The target is a WXG100 family type VII secretion target from an unclassified Butyrivibrio.

Target sequence: MADMTNVDAQRLRQTASKVSNLAGDLSNNVGKINDALGSLAKGWQSDVATKFLQNWQADQEALKEMIEQYMEVGNLMNELANDYEASENEVQGLIGKLKI

Starting minibinder sequence: MEAIRILAEFHARSGMDEESLQEPYRAARKSLKRADSDEDREAYELFIELLEAIFEAKGISPSS

Backbone model:
Amino acid sequence: MADMTNVDAQRLRQTASKVSNLAGDLSNNVGKINDALGSLAKGWQSDVATKFLQNWQADQEALKEMIEQYMEVGNLMNELANDYEASENEVQGLIGKLKI
Amino acid sequence: MEAIRILAEFHARSGMDEESLQEPYRAARKSLKRADSDEDREAYELFIELLEAIFEAKGISPSS
């Protein structure tokens, strides 16, 4: 059976990359949508537009916090993967010293 | 694609009624046809994609 610790570190890095890319994509998409709403507001003036923009704005602080949490999770997963890899390398080094 | 769905789920929890979502959808589609730059076009396309994902999350059919 393949070394489960090595596979777990690789999976952690893959997941960390996906989470970090997701956080970047979320932040980028929010910025672009905010630009679209700014431009849209110039020609879109109604009570519905006002209500939508108010709800959108009210959500932004919580959304920023969520994106920051995704970034932190990604960072922690990379740190854990690094710790697994360091332990794996130490064990492999010990095994190498035992071979003739 | 995944980021848009997360945003849609996040915003679908708002109490906005169907018309409060359909009017922005129609306005964004109209503005997309008149967009002057690739940057503006991309921004409107992304907003439309978000609204379509919110419609799916709420079980609403988009209107033209």
């Amino acid at each position: 059976m393949a070394d489960m610790t090595n596979v777990d570190a690789q999976r952690l890095r893959q997941t960390a990359s996906k989470v970090s890319n997701l956080a970047g994509d979320l932040s980028n998409n929010v910025g672009k949508i905010n630009d679209a709403l700014g431009s849209l507001a110039k020609g879109w003036q109604s009570d519905v537009a006002t209500k939508f923009l108010q709800n959108w704005q009210a959500d932004q602080e919580a959304l920023k916090e969520m994106i920051e949490q995704y970034m932190e999770v990604g960072n922690l997963m990379n740190e854990l993967a690094n710790d697994y890899e360091a332990s794996e390398n130490e064990v492999q080094g010990l095994i190498g010293k035992l071979k003739i | 694609m995944e980021a848009i769905r997360i945003l849609a789920e996040f915003h679908a929890r708002s109490g906005m009624d169907e018309e409060s979502l359909q009017e922005p959808y129609r306005a964004a589609r109209k503005s997309l046809k008149r967009a002057d730059s690739d940057e503006d076009r991309e921004a409107y396309e992304l907003f439309i994609e978000l609204l379509e994902a919110i419609f799916e999350a709420k079980g609403i059919s988009p209107s033209s």

All structures and binding effects described here are predicted by computation, and none has been measured.

Round 1 makes the edit S20G in the binder's second helix, where the serine grazes the target's V48, K51 and F52. The edit is predicted to be beneficial. Glycine stays marginally in touch with V48 and F52, so the contacts do not explain the gain. S20G enters the parent sequence, the best design so far and the basis for further edits.

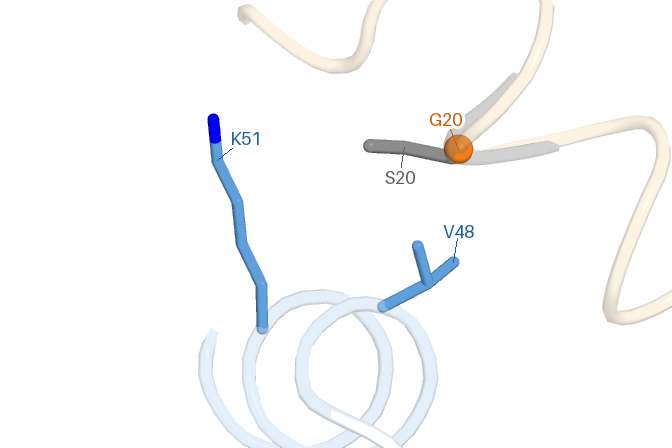
S20G near target V48 and K51, with the old side chain in gray, the new one in orange and target residues in blue. Only one of the repeated predictions is pictured each time, with dashes for its possible hydrogen bonds; the discussion ignores those that don't recur across predictions.

Round 2 tries I4Y+E19F+Y44Q. Binder I4 rests on target N29, E19 skims V48, and Y44 lies against A36 and L40. The variant comes out far behind in the prediction, with no reliable bound structure. Losing an aromatic ring over a nonpolar patch may hurt, but the edits cannot be judged separately.

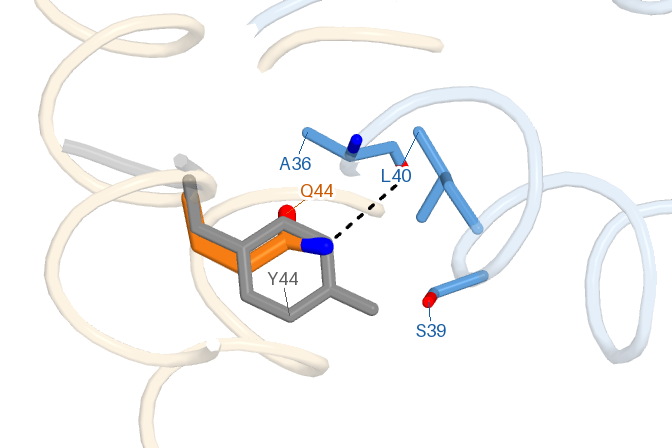
Y44Q beside target A36, S39 and L40.

Round 3 alters the third helix with E42D+Y44K+L46F. E42 forms a salt bridge with target K32, Y44 covers A36 and L40, and L46 meets N29, K32 and I33. The set is predicted to be strongly deleterious, and the binder cannot be placed with confidence. A shortened acid, a charge beside target L40 and a bulkier residue at 46 are all possible causes.

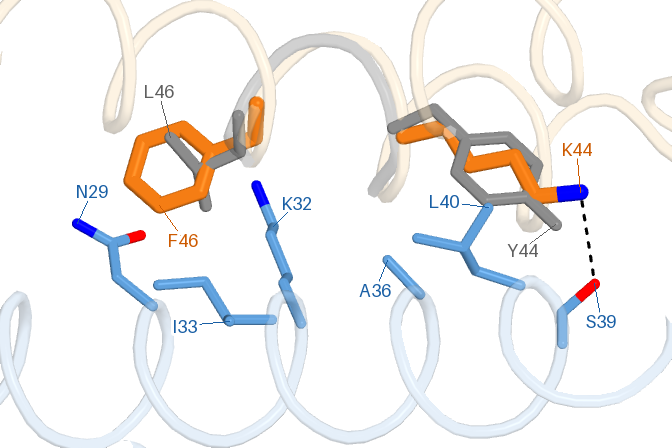
L46F and Y44K with target N29, K32, I33, A36, S39 and L40.

Round 4 tests F10Q in the first helix, where the phenylalanine contacts target D59, A62, L63 and M66. It ranks far worse and yields no dependable pose. With the neighbors it has in this parent sequence, the ring seems to supply nonpolar packing that glutamine cannot replace.

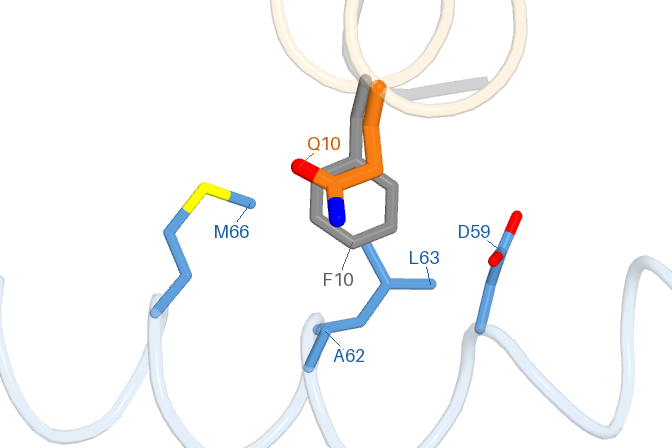
F10Q facing target D59, A62, L63 and M66.

Round 5 combines E23F+P24K+L51M. Binder E23 hydrogen bonds to the target's loop residues W44 and S46 and leans on W44 and V48. P24 sits against target W44 and F52, and L51 also touches F52. The prediction puts the variant far behind and settles on no clear complex. Phenylalanine cannot make the glutamate's hydrogen bonds, and lysine brings charge to an aromatic surface, either of which could contribute.

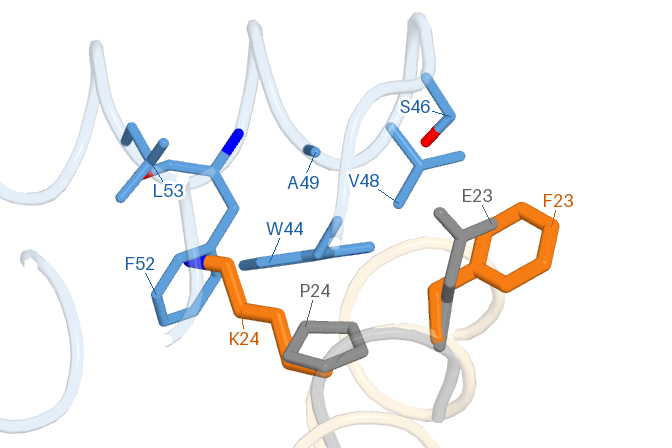
P24K and E23F, laid onto the earlier design's pose, with target W44, S46, V48, A49, F52 and L53.

Round 6 makes P24I, replacing the proline that lies on target W44 and F52. The edit is predicted to be deleterious. Isoleucine keeps those partners and reaches V48, but binder E23 loses its hydrogen bond to W44. Proline's compact ring and constrained backbone may help position the neighboring glutamate.

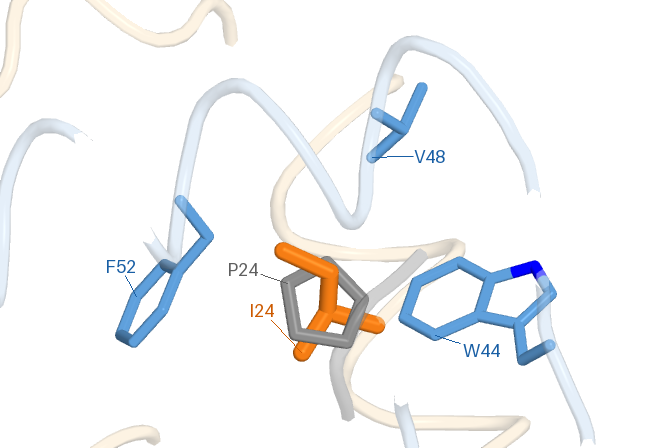
P24I with target W44, V48 and F52.

Round 7 introduces M16Q+L50Y+I54A. M16, in a binder loop, touches target F52 and N55, L50 contacts I33 and W56, and I54 has no lasting target partner. This combination ranks far worse, leaving the binding pose uncertain. Weaker packing on F52 or a disturbed binder fold could be responsible, though no edit is isolated.

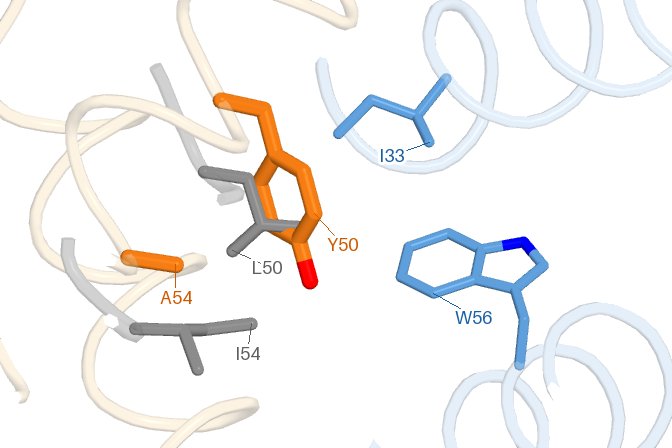
L50Y and I54A with target I33 and W56.

Round 8 tries A28M at a second-helix position that only brushes target L40. The predicted effect is strongly deleterious. No trustworthy complex emerges to show why, but there may be too little room for a long side chain.

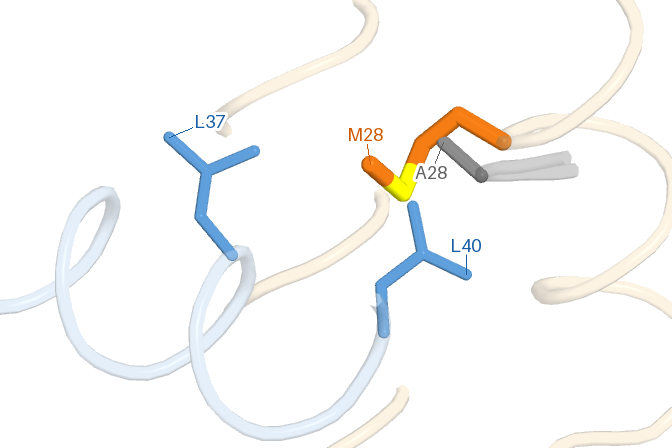
A28M near target L37 and L40.

Round 9 applies M16V+E23D+P24F to the residues that meet target W44, S46, V48, F52 and N55. The variant falls far behind in the prediction and has no convincing pose. Aspartate keeps the charge at 23 but may be too short to reach the target loop, while the other edits reshape the packing around target F52.

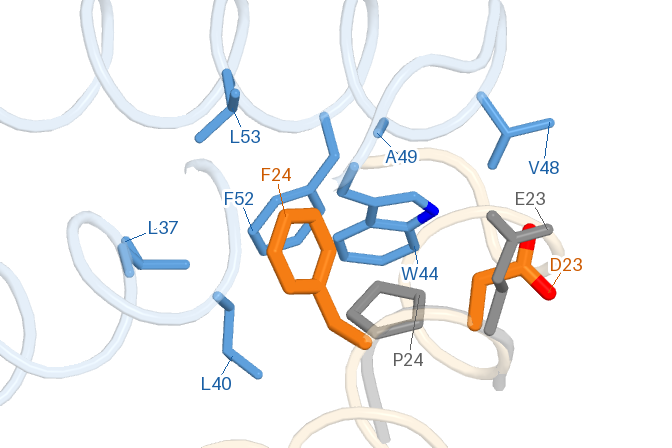
P24F and E23D with target L37, L40, W44, V48, A49, F52 and L53.

Round 10 tests E19W+Y44F+F47T. E19 lies at the edge of target V48, Y44 covers A36 and L40, and F47 nestles among I33, L37, L40 and F52. The result ranks worse. Binder W19 and F44 keep much the same contacts, whereas T47 only skims target I33, A36 and L37. Binder L21 gains contact with F52, but E23 loses its packing on W44 and V48 and its hydrogen bond to W44. Leaving the hydrophobic site at 47 underfilled is a plausible cause.

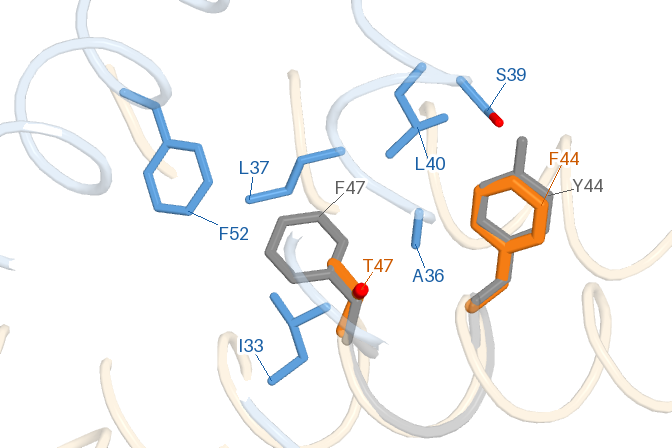
F47T and Y44F with target I33, A36, L37, S39, L40 and F52.

Round 11 brings in H11S+S31A+L46T. H11 lies against target W56 and D59 and hydrogen bonds to the latter, S31 grazes L40, and L46 contacts N29, K32 and I33. Together the edits are predicted to be beneficial. S11 touches its partners only lightly, while A31 and T46 retain theirs. Binder Y44 gains target S39 and F47 gains A36, although F10 loses M66 and A27 loses L40. Smaller side chains may let the helices settle differently, but no single edit can take the credit. All three join the parent sequence.

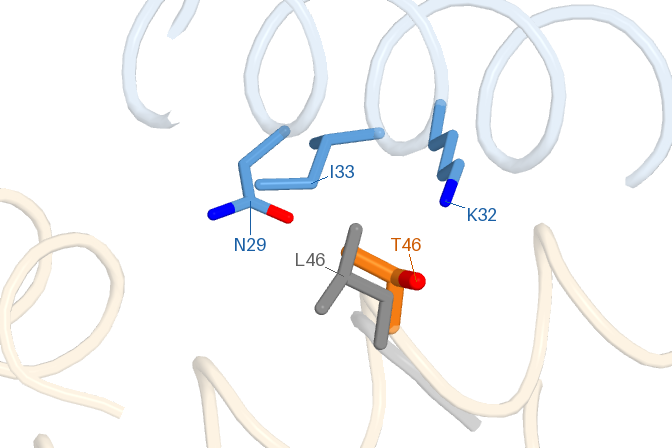
L46T with target N29, K32 and I33.

Round 12 makes L7I+P24L+L50Y. L7 contacts target L26, V30 and L63, P24 rests on W44 and F52, and L50 now touches only I33. The variant comes out behind in the prediction. I7 adds target N29, I33 and W56, Y50 adds F52 and W56, and L24 keeps the proline's partners. However, binder M16 loses N55, and T46 loses N29 and I33. Given round 6, replacing the proline may outweigh the wider packing.

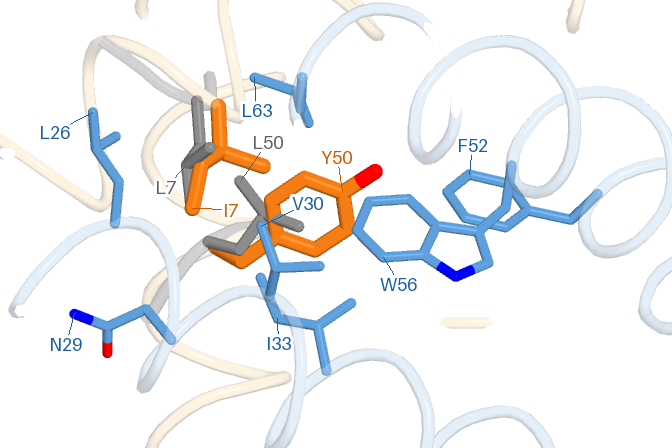
L7I and L50Y with target L26, N29, V30, I33, F52, W56 and L63.

Round 13 tries A3Y, where the alanine sits against target D25 and L26. It ranks far worse. Tyrosine keeps those contacts and adds a hydrogen bond to N29, but binder I4 loses N29 and L7 loses V30. The large ring probably props the first helix away from the target, at a cost the new bond cannot repay.

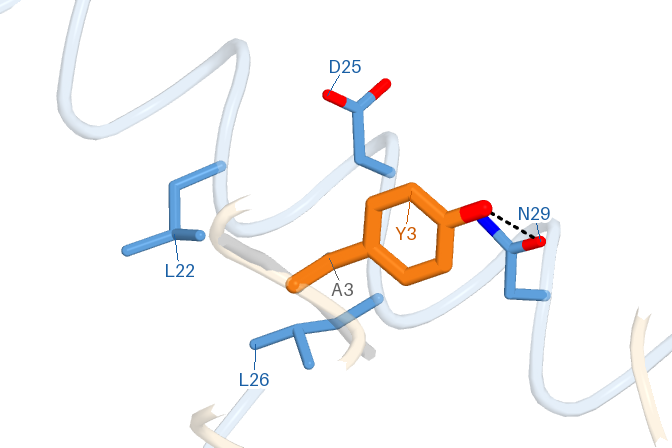
A3Y with target L22, D25, L26 and N29.

Round 14 combines L7I+F10Q+L50Y. L7 lies on target L26, V30 and L63, F10 on D59, A62 and L63, and L50 on I33. This set comes out ahead in the prediction and is carried into the parent sequence. I7 extends to target N29 and W56, Y50 also reaches W56, and Q10 keeps D59 and L63. Binder I6 gains M66, while T46 loses I33.

F10Q alone ranked far worse in round 4, so its effect appears to depend on context. The new packing around target W56, or the edits from round 11, may make the phenylalanine dispensable.

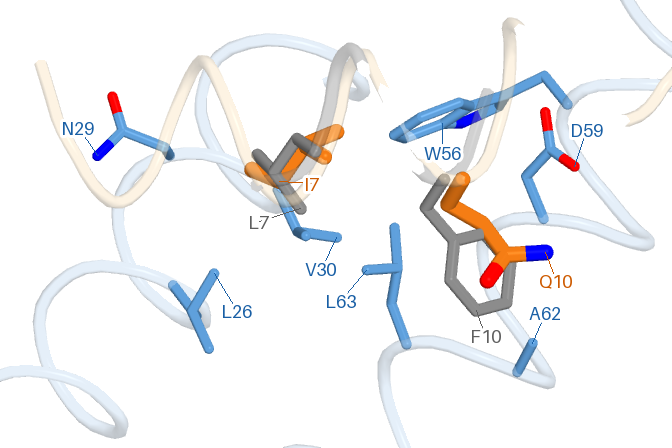
L7I and F10Q with target L26, N29, V30, W56, D59, A62 and L63.

Round 15 tests P24L+D38P+F47L. P24 contacts target W44 and F52, D38 has no consistent partner, and F47 spans I33, A36, L37, L40 and F52. The edits are predicted to be deleterious. L24 adds target L37 and P38 stays clear of the target, but L47 retains only A36 and L37. Binder I7 gains I33 and Y50 gains F52, while E23 loses its hydrogen bond to S46. Both the smaller residue at 47 and the loss of P24 are plausible causes.

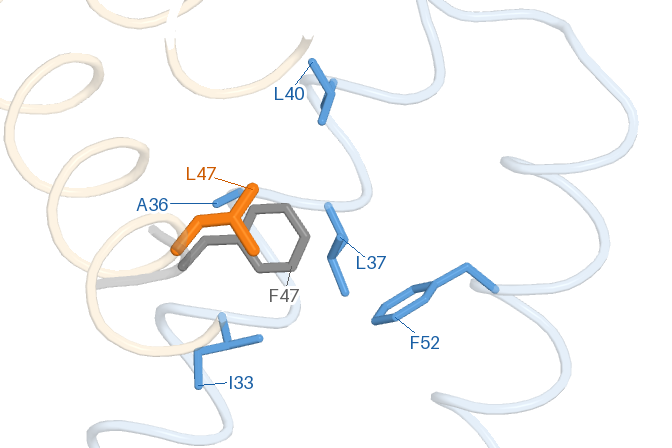
F47L with target I33, A36, L37, L40 and F52.

Round 16 applies P24L+A27L+K33E. P24 and A27 both touch target W44, P24 also meets F52, and binder K33 makes no regular target contact. The variant ranks far worse. The leucines keep the old contacts, and I7 and Y50 again gain I33 and F52. Yet E23 loses its hydrogen bonds to W44 and S46, and E42 no longer packs against K32. The weakened hold on the target loop probably contributes, and the charge reversal at 33 could act indirectly.

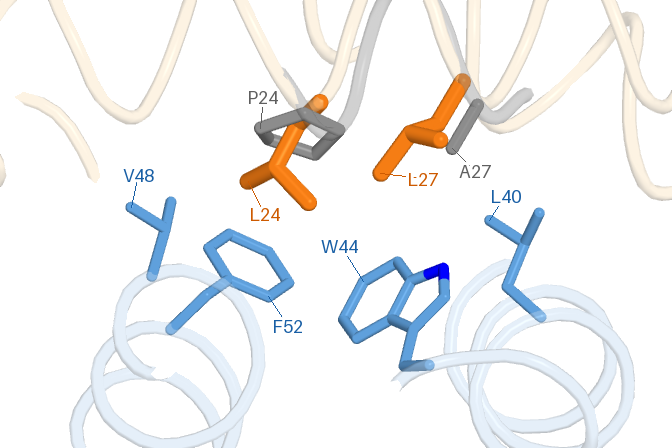
P24L and A27L with target L40, W44, V48 and F52.

Round 17 isolates P24L, at the contact with target W44 and F52. The prediction puts it behind the parent sequence. Leucine keeps both partners, and the gains at binder I7 and Y50 recur. However, E23 loses its bond to S46, A27 loses W44, and L51 loses F52. As with isoleucine, a larger hydrophobic residue seems to unsettle the contacts around it.

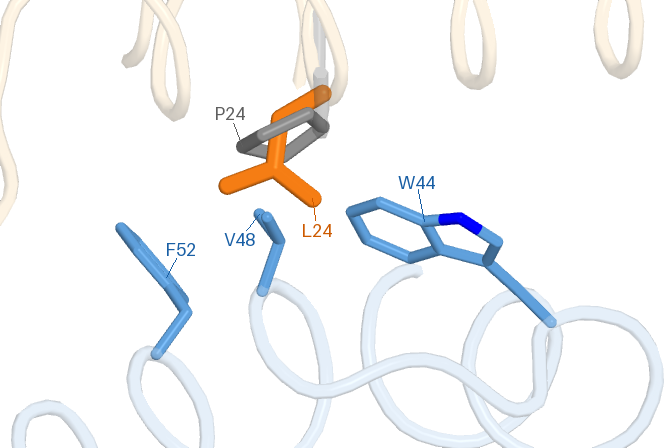
P24L with target W44, V48 and F52.

Round 18 makes A27L on its own, where the alanine touches target W44. The edit is predicted to be neutral, and the parent sequence is unchanged. Leucine still contacts W44 and finds no new partner, so its bulk seems merely tolerated. The larger drop in round 16 therefore probably involves K33E or the edits acting together.

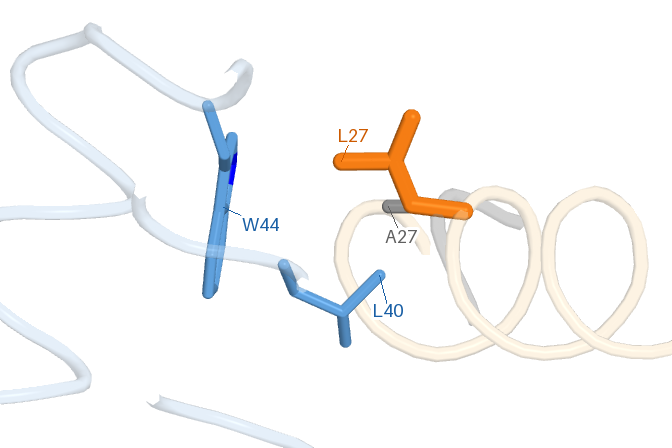
A27L with target L40 and W44.

The best design overall comes from round 14 and carries L7I+F10Q+H11S+S20G+S31A+L46T+L50Y. It ranks far better than the start and has a confidently predicted interface, in which binder S11 hydrogen bonds to target D59.

Final sequence: MEAIRIIAEQSARSGMDEEGLQEPYRAARKALKRADSDEDREAYETFIEYLEAIFEAKGISPSS

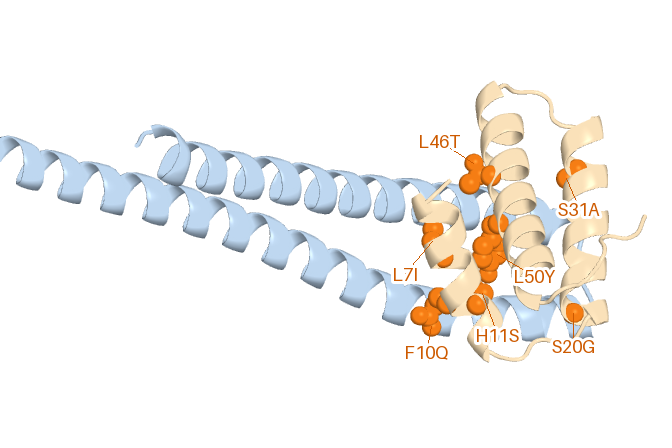
The final complex, with the target in pale blue, the binder in pale orange and the side chains that differ from the start as orange spheres.

For this target, the predictions favor a binder that covers the hydrophobic face of the helices and holds the adjoining loop with hydrogen bonds. In the binder's first helix, they favor a small residue at 3 and aliphatic residues at 6 and 7, against target L22, L26, V30, L63 and M66. Polar Q10 and S11 suit the area near target D59, although Q10 is favored only alongside the other retained edits.

In the second helix, the favored arrangement is glutamate at 23, bonding to target W44 and S46, with proline at 24 against W44 and F52. Glycine is preferred to serine at 20, and position 27 accepts alanine or leucine. In the third helix, the best design places aromatic rings at 44, 47 and 50, over the target surface running from I33 to L40 and across to F52 and W56. It also keeps M16 and L51 on target F52, and a salt bridge from E42 to target K32, though these positions were changed only in combination.

The predictions argue against bulk at binder positions 3 and 28, against replacing P24 and, less directly, against shrinking F47. An added contact is a poor trade when it displaces the packing and hydrogen bonds around it.